Researcher: The target is a Streptomyces 2OG-Fe(II) oxygenase family protein: MERAGGPGKDFGYKAETSGELTSWGDPSADRLTRWVARTAHQVVEALTHKSLAAAYTESLQREAGHSTDAGEEPERRVGVAVSRSWASLYRPGDNHEAHFHPNTALAAIYYVSAPKTCELDLLDPRPYVDYFDPGISLAGDRHRVRISCLPGELVIFPGWVRHAVPPYTDDGIRISLSWNLNYTAHG

The starting binder is a 91-residue minibinder: DDDDDDDDDDDLEKFFEELSKFLEKKGIFFDGDDDYFFFFKVRPYYDDDGRLRIRFYLRYDNVDYMGEVEIDDDDDDFDLDISFELVEDDD

Where does it sit?

Modeller: Its first helix lies against the target's helix around R38 to L47, and its first strand pairs with the target's L154 and I156. Every structure and outcome here is computed; none is measured.

Researcher: In each step, I name binder mutations and the target residues touched beforehand, for comparison with the incumbent, the best design so far. Take E to K at position 13 and L to V at position 58. E13 grazes Q42; L58 rests on L47. Better binder or worse?

Modeller: Worse, by prediction. K13 has no lasting contact and V58 hardly reaches the target's L47. The shorter valine may pack less well, though either mutation could be responsible.

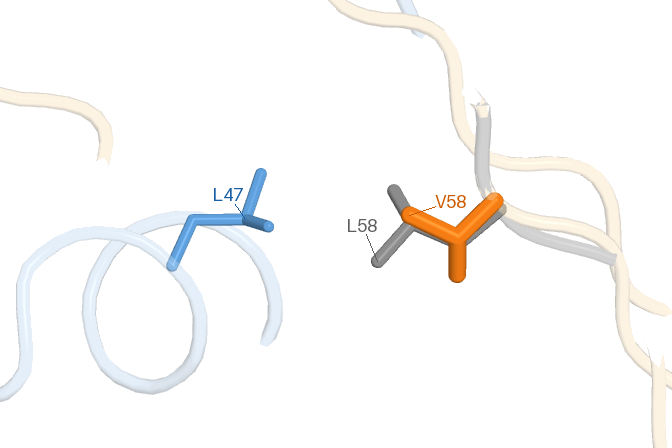
L to V at position 58 beside target L47, with the old side chain gray, the new orange and target residues blue. These views use one predicted model apiece and draw its polar contacts as dashes; the discussion ignores those that don't recur across predictions.

Researcher: S to E at position 20 and E to K at position 24? S20 touches A46 and hydrogen-bonds to H49, which E24 brushes. Up, down or flat?

Modeller: Flat, as modelled. Both new residues lie against the target's H49, perhaps offsetting the lost hydrogen bond.

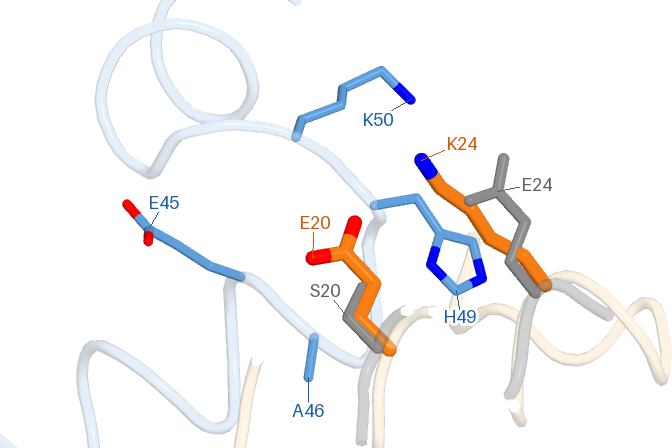
S to E at position 20 and E to K at position 24, near target A46 and H49.

Researcher: S to R at position 20, F to L at position 30 and F to W at position 38? Besides the S20 contacts, F30 touches L47 and shares a backbone bond with it; F38 contacts V43, L47 and P158. Your verdict?

Modeller: Favourable; predicted binding rises, making this the incumbent. R20 keeps A46, L30 adds T48, and W38 additionally reaches the target's L106, I156 and F157. The larger indole plausibly fills that hydrophobic pocket better, but its contribution isn't isolated.

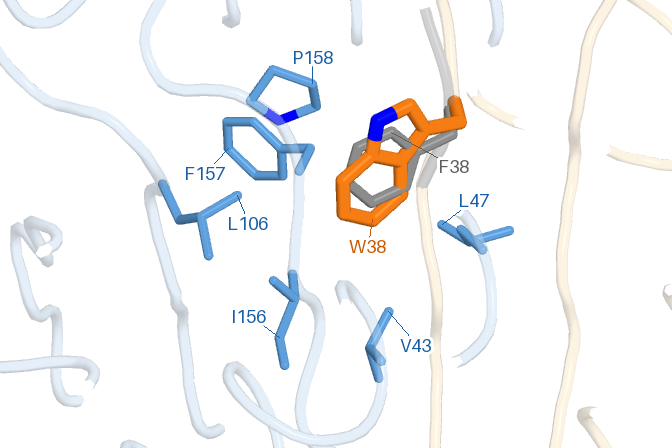
F to W at position 38 among target V43, L47, L106, I156, F157 and P158.

Researcher: Up, down or flat after R to Q at position 20 and N to G at position 62? R20 leans on A46; N62 has no stable partner.

Modeller: Predicted flat. Q20 switches to the target's H49, forming a hydrogen bond, and G62 stays unengaged. Position 20 seems to accept several polar residues.

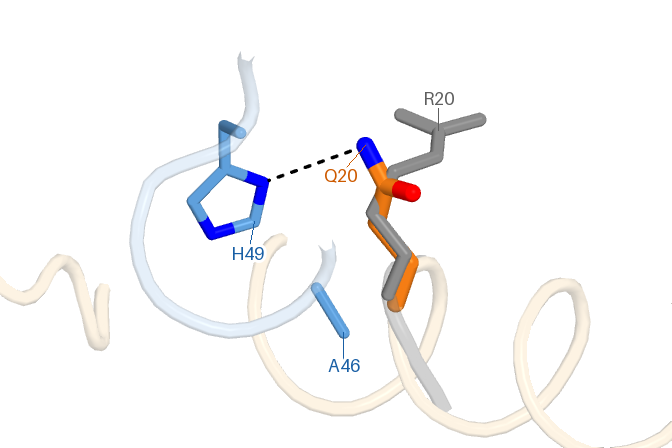
R to Q at position 20 near target A46 and H49.

Researcher: F to I at position 29 and D to E at position 89? F29 lies on H49; D89 has no regular contact. Better or worse?

Modeller: Neither; the predictions are comparable. I29 still meets the target's H49, suggesting a ring is unnecessary, and E89 remains free.

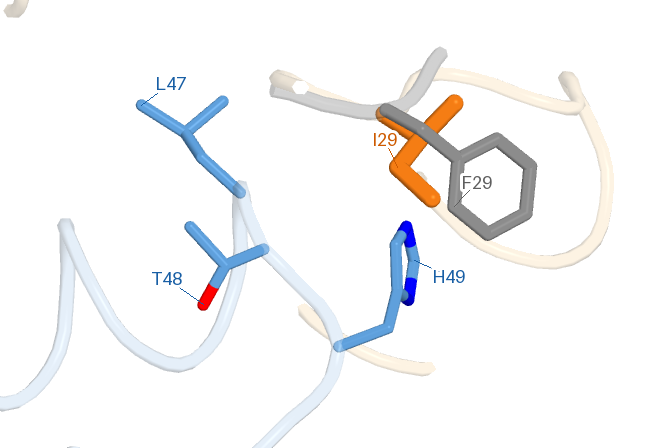
F to I at position 29 beside target L47, T48 and H49.

Researcher: D to Y at position 35 and Y to R at position 57? D35 skims W160; Y57 holds nothing steadily. Which way does binding move?

Modeller: It computes as flat. Y35 settles on the target's R126 and R57 brushes I147, contacts that apparently add little.

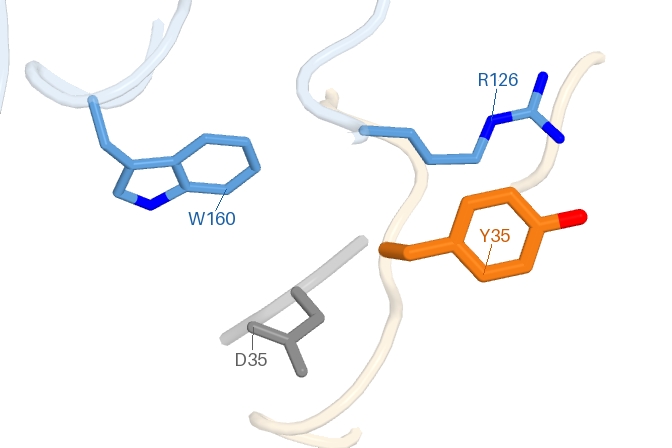
D to Y at position 35 near target R126 and W160.

Researcher: What verdict for I to L at position 28 and F to I at position 40? I28's backbone bonds to H49. F40 contacts V43 and pairs with I156's backbone.

Modeller: Unfavourable; predicted binding falls. Those contacts survive, but the binder's V42 stops packing against the target's W35 and L154. Losing the ring may disturb how the strand sits.

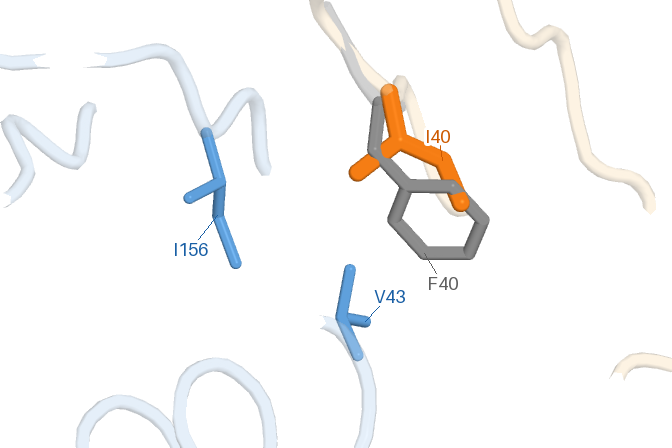
F to I at position 40 beside target V43 and I156.

Researcher: Up, down or flat after R to V at position 20, F to Q at position 40 and K to F at position 41? R20 meets A46 and F40 meets V43. K41 touches V155, salt-bridges to E153 and hydrogen-bonds to S148's backbone.

Modeller: Sharply down in the prediction, with no reliable placement of the binder. Possibly glutamine suits the hydrophobic surface poorly, and phenylalanine cannot supply lysine's polar bonds.

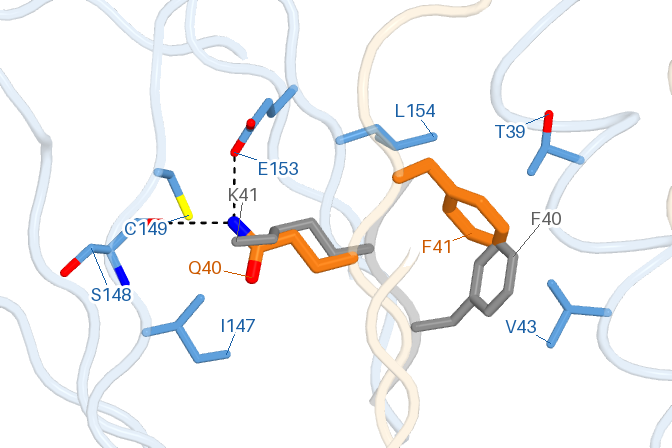
K to F at position 41 and F to Q at position 40, near target V43, S148 and E153.

Researcher: F to L at position 16 and E to D at position 24? F16 spans T39, Q42 and V43; E24 now touches H49. Better or worse?

Modeller: A worse binder is predicted, despite a new salt bridge from binder D5 to target R31. D24 retains H49, but L16 keeps only Q42, so lost helix packing is the likelier cause.

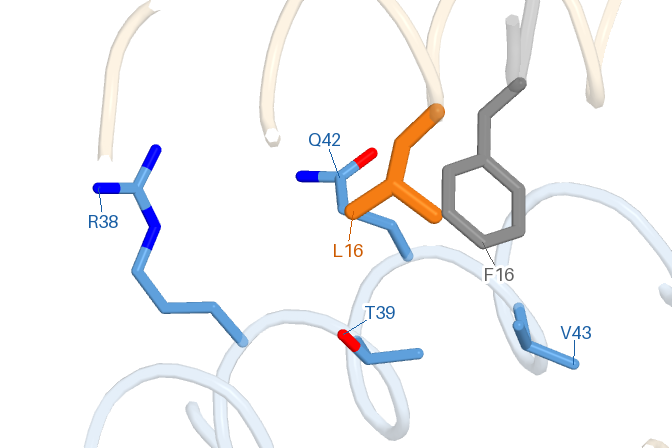
F to L at position 16 against target T39, Q42 and V43.

Researcher: F to L at positions 37 and 39, with L to E at position 58? F37 covers L122, D124, V145, W160 and V161; F39 covers L122, V145 and I147; L58 touches L47. Up, down or flat?

Modeller: Far down, as modelled, and the binder shifts. L37 retains only the target's V161, L39 meets L122, V155 and F157, and E58 disengages. Smaller or charged side chains probably cover these hydrophobic surfaces poorly.

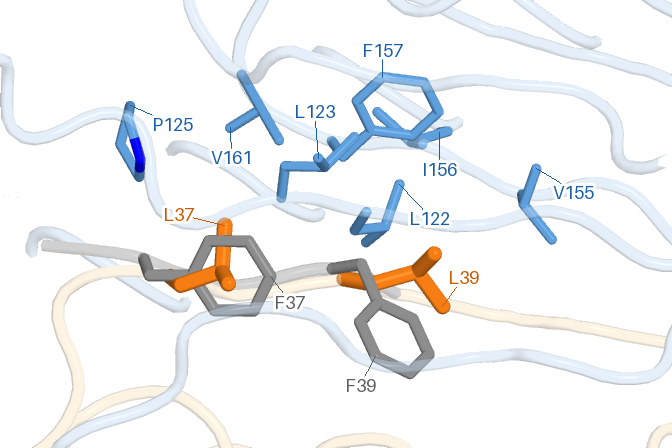
F to L at positions 37 and 39, near target L122, V155, F157 and V161.

Researcher: Your verdict on F to H at position 16, F to L at position 29 and V to Y at position 42? F16 spans T39, Q42 and V43, F29 touches H49, and V42 contacts W35 and L154.

Modeller: Strongly unfavourable for predicted binding. H16 leaves the target's T39 and V43 but hydrogen-bonds to the Q42 and A46 backbones. L29 adds T48. Y42 trades packing on L154 for T39, keeping its backbone bond. New contacts seemingly fail to replace well-fitted hydrophobic ones.

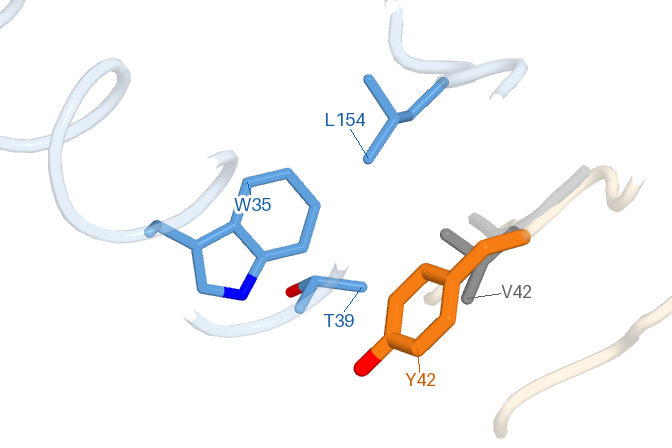
V to Y at position 42 among target W35, T39 and L154.

Researcher: Up, down or flat after I to Y at position 28, F to N at position 37 and F to W at position 40? I28 bonds to H49, F37 covers the patch around L122 and W160, and F40 sits on V43.

Modeller: Steeply down by prediction, with no trustworthy pose. Asparagine may leave the patch uncovered, or tryptophan may crowd the strand; neither is established.

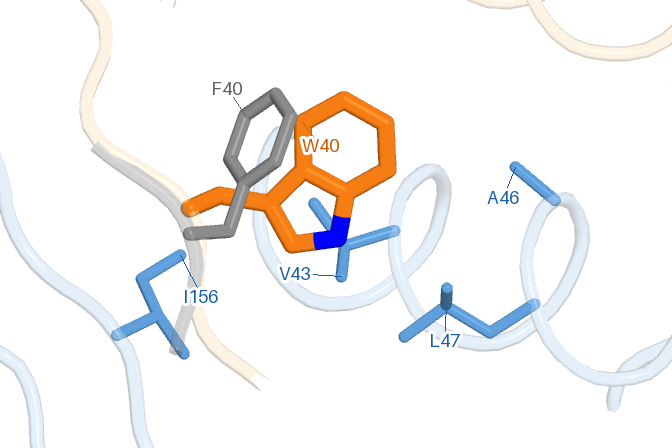
F to W at position 40 near target V43, L47 and I156.

Researcher: L to I at position 30 and F to Y at position 39? L30 touches L47 and T48; F39 touches L122, V145 and I147. Better or worse?

Modeller: Neither; modelled binding is similar. I30 loses the target's T48 and Y39 loses V145, but the backbone bond to L47 and the remaining packing persist, which may suffice.

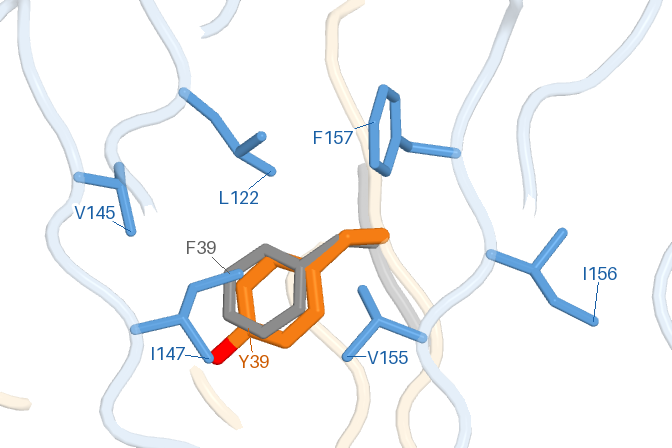
F to Y at position 39 among target L122, V145 and I147.

Researcher: F to K at position 29 and R to M at position 59? F29 rests on H49, R59 on V145. Up, down or flat?

Modeller: Up in the prediction, so this becomes the incumbent. K29 keeps H49, while M59 lies against the target's R142. Binder D64 gains a salt bridge to R142, and binder Y36 and N62 hydrogen-bond to the backbones of R142 and G140, respectively. Removing a positive charge may let that target loop approach, though K29 could contribute.

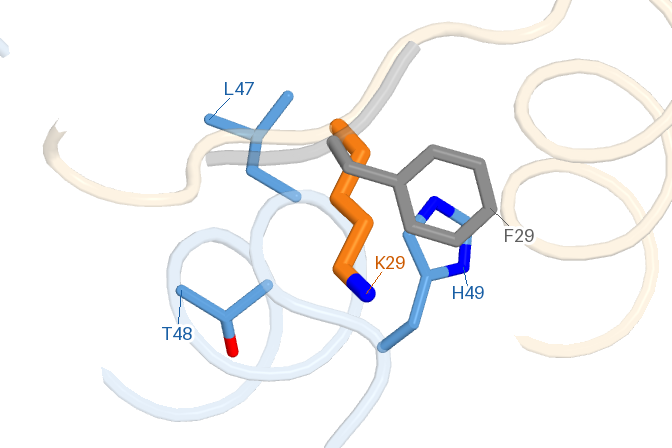
F to K at position 29 beside target L47, T48 and H49.

Researcher: What verdict for Y to K at position 36, L to W at position 58 and V to E at position 63? Y36 contacts D124 and R142's backbone, L58 touches L47, and V63 grazes R142.

Modeller: Very unfavourable; computed binding drops. K36 only skims the target's W160, E63 disengages, and W58 keeps L47. The binder's helix also loses contacts with target R38, Q42 and A46. Tyrosine's loss and tryptophan's bulk are both plausible causes.

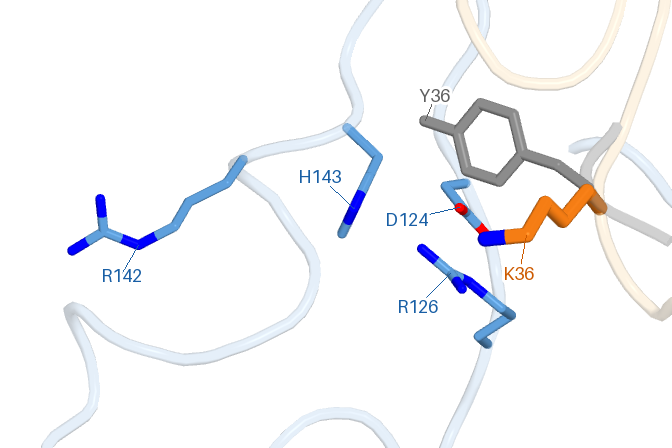
Y to K at position 36 near target D124 and R142.

Researcher: Up, down or flat after R to F at position 20, K to R at position 29 and K to Y at position 41? R20 touches A46 and now hydrogen-bonds to Q42, K29 meets H49, and K41 bonds to E153 and S148.

Modeller: Far down, by prediction. F20 moves to the target's H49 and R29 gains a bond to T48's backbone. Y41 still touches E153 and V155 but lacks lysine's salt bridge and hydrogen bond, a likely cost. Both steps replacing K41 also make position 20 hydrophobic, so blame is uncertain.

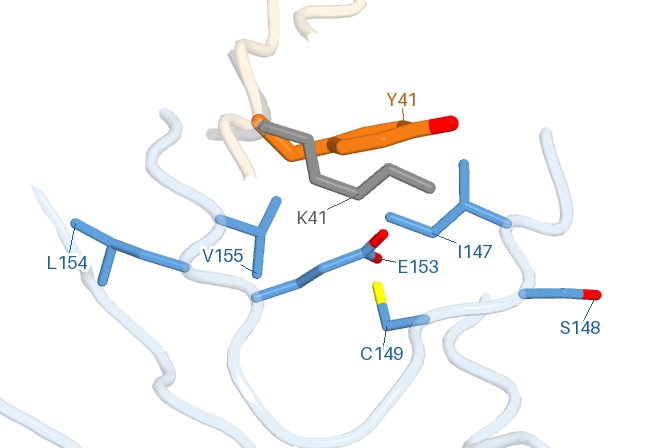
K to Y at position 41 near target S148, E153 and V155.

Researcher: Which design is best overall, and what does this target want?

Modeller: The incumbent, carrying R20, K29, L30, W38 and M59, has a confidently modelled interface and is predicted to bind far better than the start: DDDDDDDDDDDLEKFFEELRKFLEKKGIKLDGDDDYFWFFKVRPYYDDDGRLRIRFYLMYDNVDYMGEVEIDDDDDDFDLDISFELVEDDD

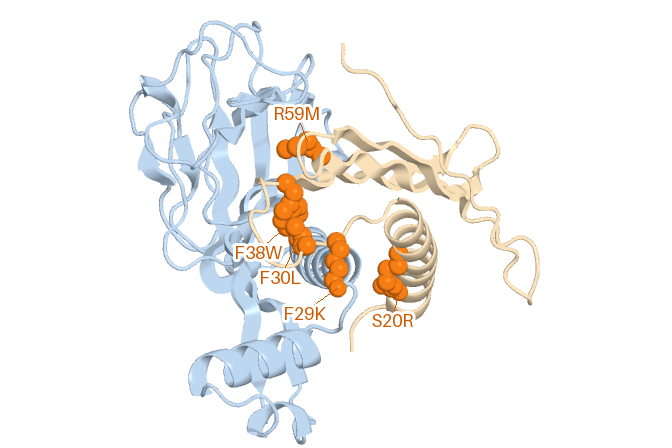
The final complex, target pale blue and binder pale orange, with side chains differing from the start as orange spheres.

Modeller: The predictions favor a binder strand paired with target L154 and I156, with hydrophobic packing around it: F16 and F40 on target V43, F37 near W160, W38 in the L106 pocket, phenylalanine or tyrosine at 39, compact V42 on W35, and L58 on L47. They also favor binder K41 opposite target E153, and binder Y36, M59 and D64 around target R142. Position 20 accepts varied polar residues, and 29 is tolerant. Avoid shrinking the aromatic anchors or making them polar, adding bulk at 40, 42 or 58, and replacing K41 with a ring, remembering that these lessons all come from combined mutations.